Biochemist: The target is a GGDEF domain-containing protein from an unclassified Mesorhizobium, possibly just one domain of it.

Target sequence: MNRRALNSLYGERVFGPFMSVAMFDLDHFKRTNDIYGHPVGDRVLCRFAAVIKKYDRVGVDAFRLGGEEFALVMSRMTEDKAYDLASRIGVAFGTEVVPTPRGPLRSSVSGGIGFGKEDGSSLDEVLAEADRALYAAKNAGRNRVLVLDGKADGPALRSA

Starting minibinder: MEEVELEDSNGRVYPAPLFRLKDGYYWVLYKRGDRYYLAELRPDGTTEPQIKLTKEQFEEMKAEFAAEEAAQQ

This is the structural model for those sequences.
Amino acid sequence: MNRRALNSLYGERVFGPFMSVAMFDLDHFKRTNDIYGHPVGDRVLCRFAAVIKKYDRVGVDAFRLGGEEFALVMSRMTEDKAYDLASRIGVAFGTEVVPTPRGPLRSSVSGGIGFGKEDGSSLDEVLAEADRALYAAKNAGRNRVLVLDGKADGPALRSA
Amino acid sequence: MEEVELEDSNGRVYPAPLFRLKDGYYWVLYKRGDRYYLAELRPDGTTEPQIKLTKEQFEEMKAEFAAEEAAQQ
Repeated sequence: MNRRALNSLYGERVFGPFMSVAMFDLDHFKRTNDIYGHPVGDRVLCRFAAVIKKYDRVGVDAFRLGGEEFALVMSRMTEDKAYDLASRIGVAFGTEVVPTPRGPLRSSVSGGIGFGKEDGSSLDEVLAEADRALYAAKNAGRNRVLVLDGKADGPALRSA
Repeated sequence: MEEVELEDSNGRVYPAPLFRLKDGYYWVLYKRGDRYYLAELRPDGTTEPQIKLTKEQFEEMKAEFAAEEAAQQ
């Protein structure tokens, strides 16, 4: 399913505390295409899609948002369960090997999760949280799934 | 490893290792009681977002960031 399908199915939904979105971005995908060619890059994408498919079940909907970006809408799932599922997808993909003429290729994926609030969240709000956590995962070294603490009051640099 | 001091709205002060990552952005790691955080330090001195970490993630990132920073100098 694509971005239009995501908006069609969830664009008007209210996300409560048991609904979340994981956003995934394949690590170093441009570099993979540059080094191994686009046919290898396409195989890497297919392998990630196949890994996500293994976790396809009631309450879990997967979407491809762009060339290397995927979203997973998780319903009727606690924050801990959603994190565990997204983390298992990341670990499972990290063990995938793509044969290439230059030898076996192992890739990784970074993820971020946005979670609905008790008073309700829009899809756009949950996606924005997921995207910010994903951004942090990539900057923190990639190959990890991170979660925002939406309730934490952020400290500031102390004035001199 | 450089440290800064962060202050919350209650006046509590947290020492926080500061890192400049390869993307040129400044990030801090800090502990608040038994909770561990990663946050971007913005140019106006605020931190946002607050990323919740396990203790293991916190220690691993701290070591990784310190090693990367030392290698750049």

Structural biologist: Every structure and binding effect here is computed rather than measured.

Biochemist: Would a candidate with L38V and T46A outcompete the starting design?

Structural biologist: No, it would plausibly lose. Binder Leu38, on strand 4, grazes target Ala136, Ala140 and Leu146, and the shorter valine loses that touch. Loop residue Thr46 is marginal to begin with. Either swap could be responsible.

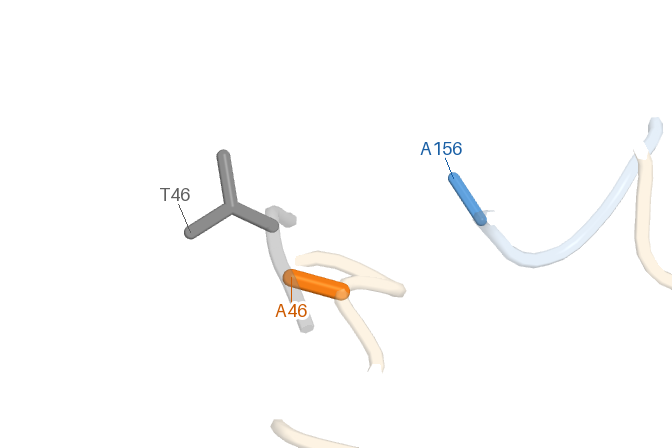
T46A near target Ala156, with the old side chain gray, the new one orange and the target blue. Here and below, any dashes link polar atoms that lie close in one sampled model; some don't hold up in repeat predictions, and the text doesn't count them.

Biochemist: Rate P49L, on strand 5, as positive, negative or null for predicted affinity.

Structural biologist: Negative, most likely. Leucine packs against target Arg132 and Leu148 just as proline does, but binder Asp23 and Arg32 lose hydrogen bonds to the target. Proline's rigid ring may help hold the binder in position.

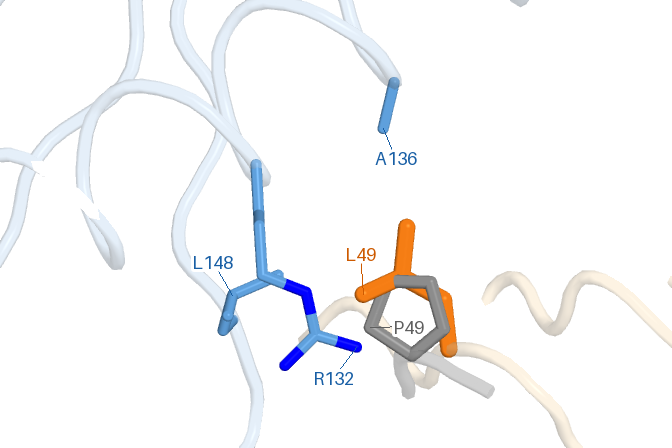
P49L with target Arg132, Ala136 and Leu148.

Biochemist: Where does V13G with T47S land relative to the incumbent, our best so far?

Structural biologist: Below it, by prediction. Glycine removes the strand 2 side chain that rests on target Arg158. In the loop, serine still hydrogen-bonds to the target's backbone, but Thr47's main-chain pairing with target Pro155 is gone. Either loss could matter.

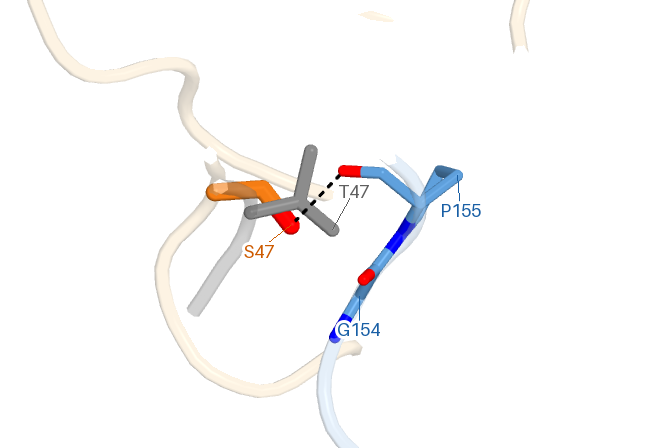
T47S with target Gly154 and Pro155.

Biochemist: Is a candidate carrying D23Q and T47Q predicted to bind more weakly or more strongly?

Structural biologist: More weakly, most likely. Binder Asp23, in a loop, hydrogen-bonds to target Asn139, while glutamine finds no stable partner. Binder Gln47 gives up the bonds to target Pro155 and shifts toward Asp153 and Gly154.

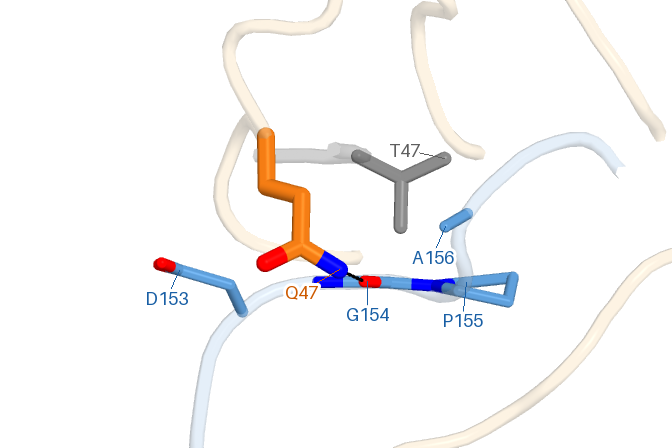
T47Q with target Asp153, Gly154, Pro155 and Ala156.

Biochemist: Which way do E7T and Q50M together shift the computed affinity?

Structural biologist: Downward, by prediction. Both keep their backbone pairing, but threonine on strand 1 loses Glu7's packing and salt bridge with target Arg158. Methionine on strand 5 trades target Ala152 for Pro155. The lost charge pair is a plausible but unisolated cause.

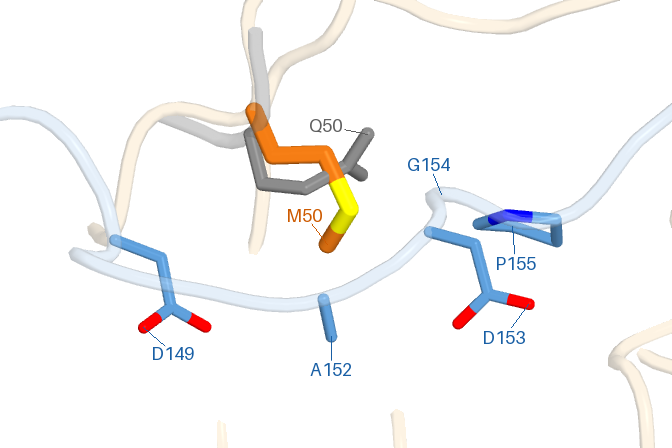
Q50M with target Asp149 and Ala152 through Pro155.

Biochemist: Would V4M outcompete the incumbent?

Structural biologist: No, it would plausibly lose. Either side chain on strand 1 lies against target Leu157. Elsewhere, binder Asp23 lets go of its hydrogen bond to target Asn139, and binder Phe65 leaves target Ala140, though the link to the swap is unclear.

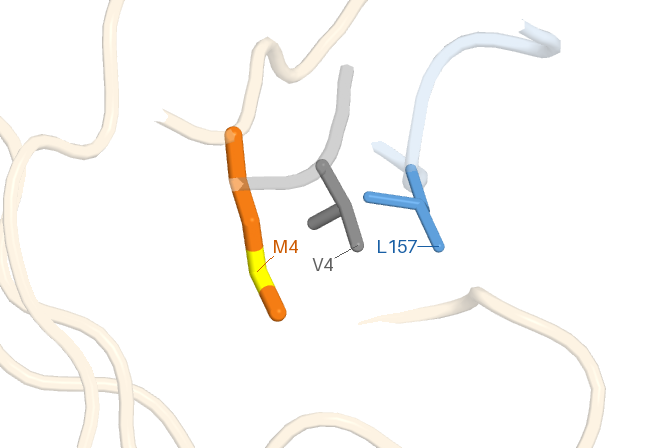
V4M with target Leu157.

Biochemist: How do you rate V4M, D23S, Y37L and M61I together?

Structural biologist: Positive, most likely, so this candidate becomes the incumbent. Binder Met4 still meets target Leu157, and Ser23 only brushes target Asn139. Leu37, on strand 4, keeps packing on target Asp149 without tyrosine's hydrogen bond. Ile61, in the helix, holds target Ala140 and Arg144 but loses Leu146. Meanwhile binder Arg32 gains a salt bridge to target Asp153. The swapped residues mostly shed contacts, so the benefit may be indirect.

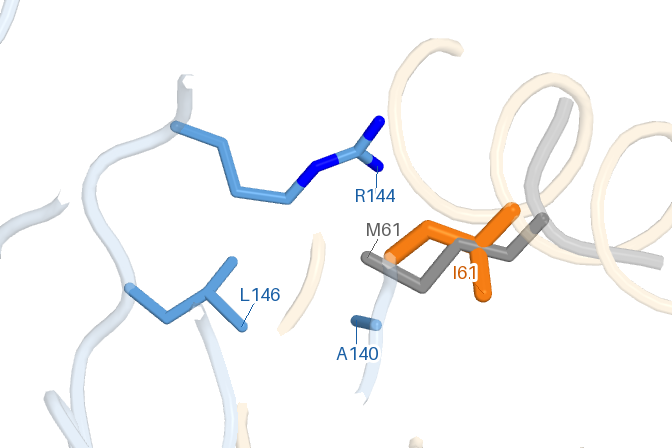
M61I with target Ala140, Arg144 and Leu146.

Biochemist: Where does L21N land?

Structural biologist: Above the incumbent in the predictions, and it is carried forward. Leucine on strand 2 merely leans on target Asn139, whereas asparagine hydrogen-bonds to both its side chain and its backbone. An amide that can donate and accept bonds probably suits this polar spot better.

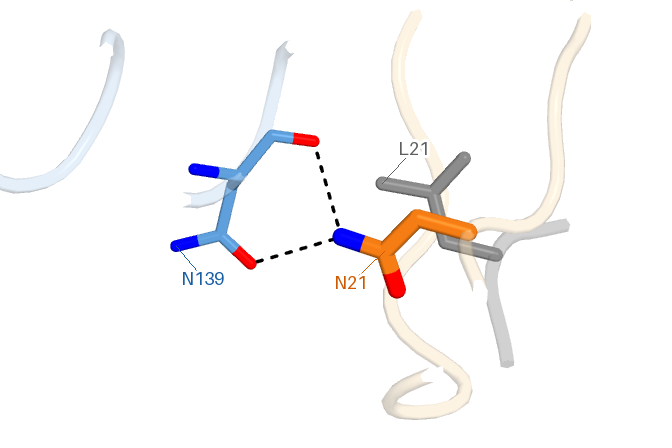
L21N with target Asn139.

Biochemist: Is T47I expected to bind more weakly or more strongly?

Structural biologist: More weakly, most likely. Isoleucine packs on target Ala156, but threonine's hydrogen bonds to Pro155 disappear, as does the backbone bond from binder Gly45 to target Leu157. Trading a hydroxyl for bulk seems to disturb this loop.

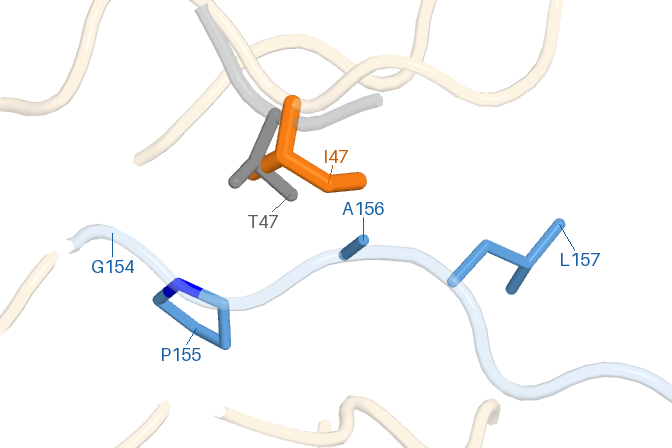
T47I with target Gly154 through Leu157.

Biochemist: Which way does P49L shift the modelled affinity on this background?

Structural biologist: Sharply downward, by prediction. Proline now rests on target Tyr135. Leucine reaches Arg132 and Leu148 as well, yet neighboring binder Glu48 loses its salt bridge to target Arg132. The added packing apparently cannot replace proline's shape.

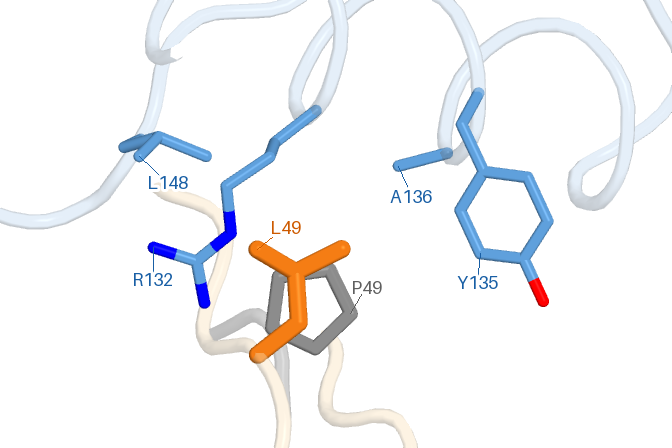
P49L with target Arg132, Tyr135, Ala136 and Leu148.

Biochemist: Would V13L, Y25N, R32N and Q50S together outcompete the incumbent?

Structural biologist: No, they would plausibly lose by a wide margin. Binder Leu13 still meets target Arg158, and position 25 stays peripheral. But Asn32, on strand 3, loses all of arginine's hold on target Asp153, and Ser50 loses glutamine's hydrogen bond to the same residue. These shorter side chains probably cannot reach it.

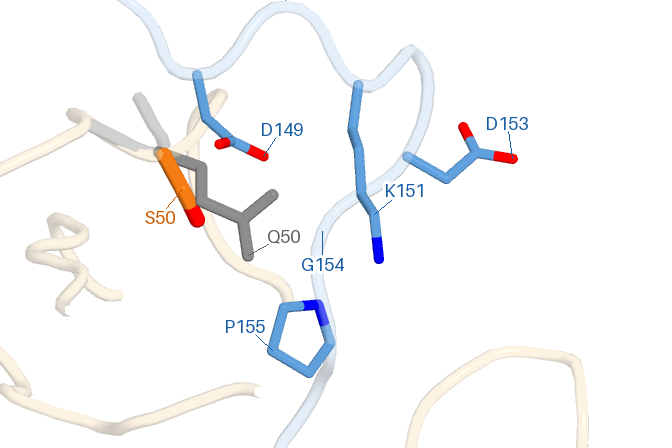
Q50S with target Asp149, Lys151, Asp153, Gly154 and Pro155.

Biochemist: Rate E2K with P17Q.

Structural biologist: Positive, most likely, and we have a new incumbent. Neither position, on strands 1 and 2, makes steady contact with the target before or after. Binder Asp8 and Ile51 gain packing on target Pro155 and Val147, respectively, while binder Arg32 loses its salt bridge. The contacts don't explain the gain.

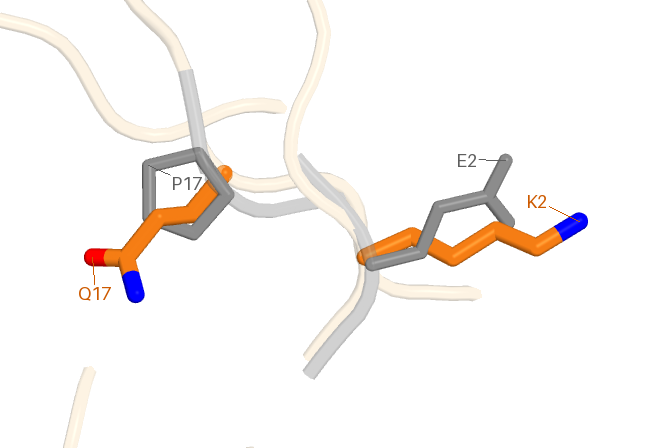
E2K and P17Q, with no target residue near enough to draw.

Biochemist: Where does a candidate with V13I, Y14F, I51L and I61V land?

Structural biologist: Far below the incumbent, by prediction. The first two swaps preserve packing on target Arg158 and Pro155. Binder Leu51, on strand 5, trades target Val147 for Ala133, and the smaller Val61 loses target Ala140 and hardly reaches Arg144. Hydrogen bonds to target Tyr135 and Asn139 also go. Conservative swaps may add up to a poor fit.

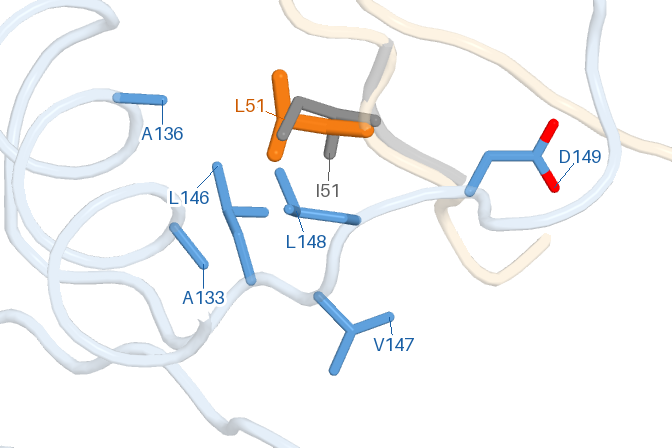
I51L with target Ala133, Ala136 and Leu146 through Asp149.

Biochemist: Is L37Y predicted to bind more weakly or more strongly?

Structural biologist: More weakly, most likely. Tyrosine regains its hydrogen bond to target Asp149, but binder Arg35 loses both its salt bridge to that aspartate and its packing on target Lys151. Leucine may leave room for the more useful partner.

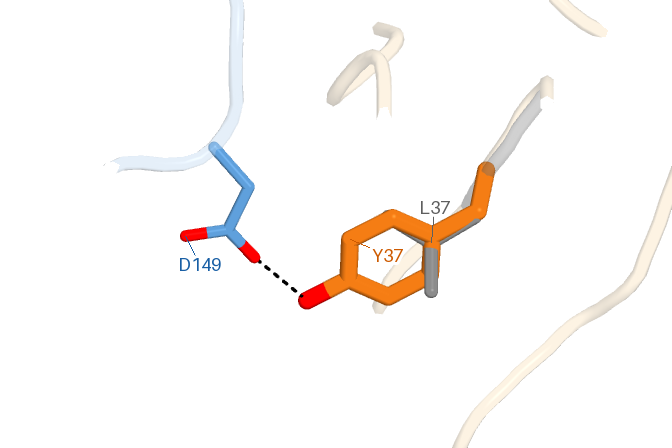
L37Y with target Asp149.

Biochemist: Which way do E5T, D8L, R35G and T46I shift the computed affinity?

Structural biologist: Steeply downward, by prediction. In the incumbent, Glu5 and Arg35 form salt bridges with target Arg158 and Asp149, Asp8 rests on target Pro155, and Thr46 is peripheral. The candidate has no reliable modelled arrangement on the target, so I can't describe new contacts or single out a swap.

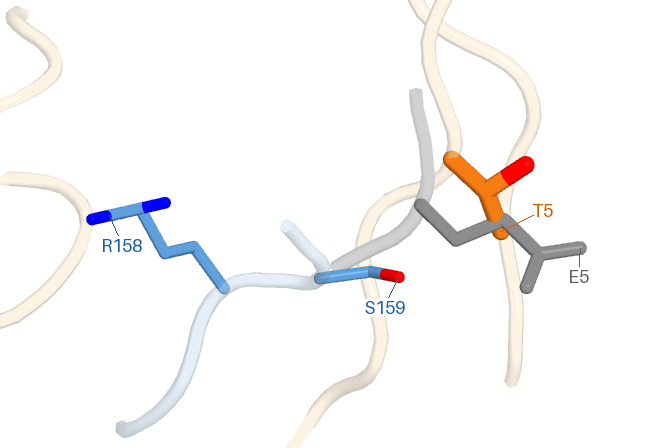
E5T with target Arg158 and Ser159.

Biochemist: Would E5L outcompete the incumbent?

Structural biologist: Plausibly not; they look evenly matched, so the incumbent stays. Leucine on strand 1 gives up the salt bridge to target Arg158 but keeps the backbone bond and packing. The charge appears dispensable, perhaps because binder Glu7 also pairs with that arginine.

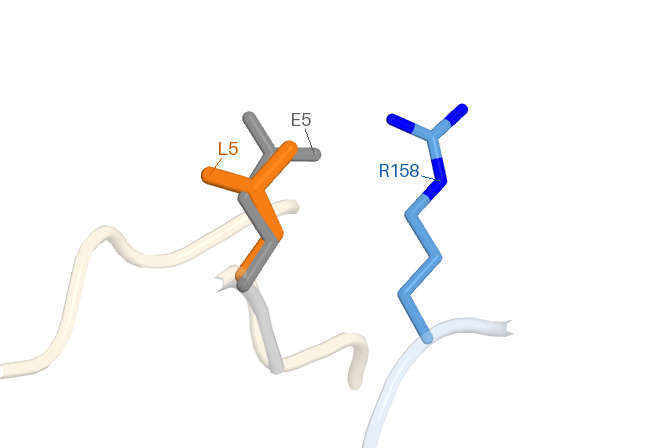
E5L with target Arg158.

Biochemist: How do you rate Y14R?

Structural biologist: Negative, most likely. Tyrosine on strand 2 packs against target Pro155, while arginine makes no lasting contact. Aromatic rings stack well on proline, and a flexible, charged chain is probably a poor substitute.

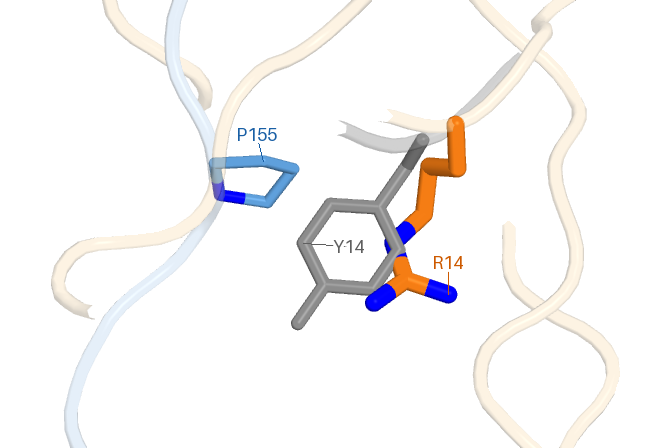
Y14R with target Pro155.

Biochemist: Where does E5Q land?

Structural biologist: On par with the incumbent in the predictions, so it isn't adopted. Glutamine replaces the salt bridge to target Arg158 with a hydrogen bond and keeps the backbone pairing and packing, which again seem to be enough.

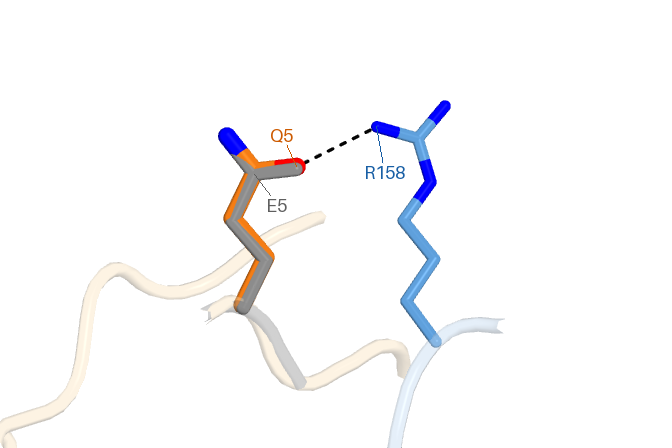
E5Q with target Arg158.

Biochemist: Is R35P with T47V expected to bind more weakly or more strongly?

Structural biologist: More weakly, most likely. Proline on strand 4 loses arginine's contacts with target Asp149 and Lys151, although binder Arg32 takes over the salt bridge. Valine packs on target Gly154 and Pro155 but lacks threonine's hydrogen bond. Both swaps may contribute.

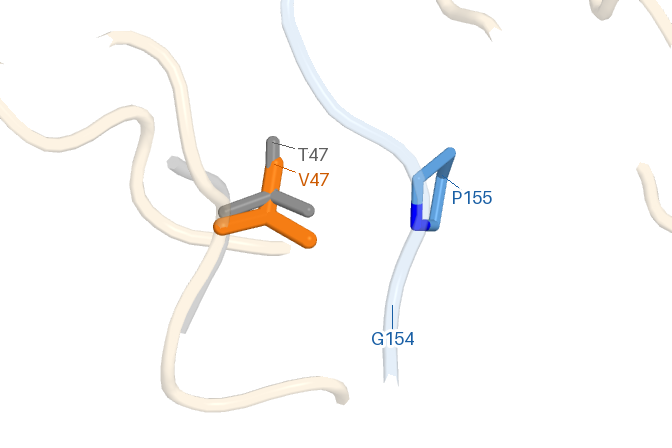
T47V with target Gly154 and Pro155.

Biochemist: Which design is best overall?

Structural biologist: The one carrying E2K, V4M, P17Q, L21N, D23S, Y37L and M61I. It is predicted to bind far better than the start, with a confidently modelled interface.

Final sequence: MKEMELEDSNGRVYPAQLFRNKSGYYWVLYKRGDRYLLAELRPDGTTEPQIKLTKEQFEEIKAEFAAEEAAQQ

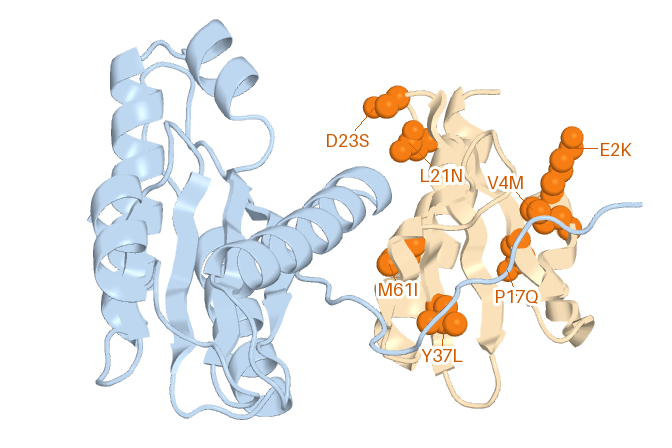
The final complex, with the target pale blue, the binder pale orange and the side chains that differ from the start as orange spheres.

Biochemist: What does this target want from a binder?

Structural biologist: The predictions favor backbone pairing along the target's extended tail: binder Gln50 and Lys52 with target Asp149 and Val147, and binder Glu5, Glu7 and Gly45 with target Arg158, Ala156 and Leu157. Around target Pro155, they favor an aromatic ring at binder position 14 and threonine at 47. Near target Asp149, they favor leucine at 37, apparently leaving room for arginine at 35.

Along the target's helix, they favor asparagine at binder position 21, facing target Asn139, and proline at 49. Binder Trp27, Ile51, Ile61 and Phe65 supply hydrophobic packing, while Glu48 and Glu64 pair with target Arg132 and Arg144, though none of these is tested alone. Position 5 tolerates leucine or glutamine.

The predictions argue against leucine at 49, isoleucine at 47, arginine at 14 and tyrosine at 37. Less certainly, since those swaps come in groups, avoid shortening Arg32, Gln50 or Ile61, or removing the charge of Glu7 or Arg35.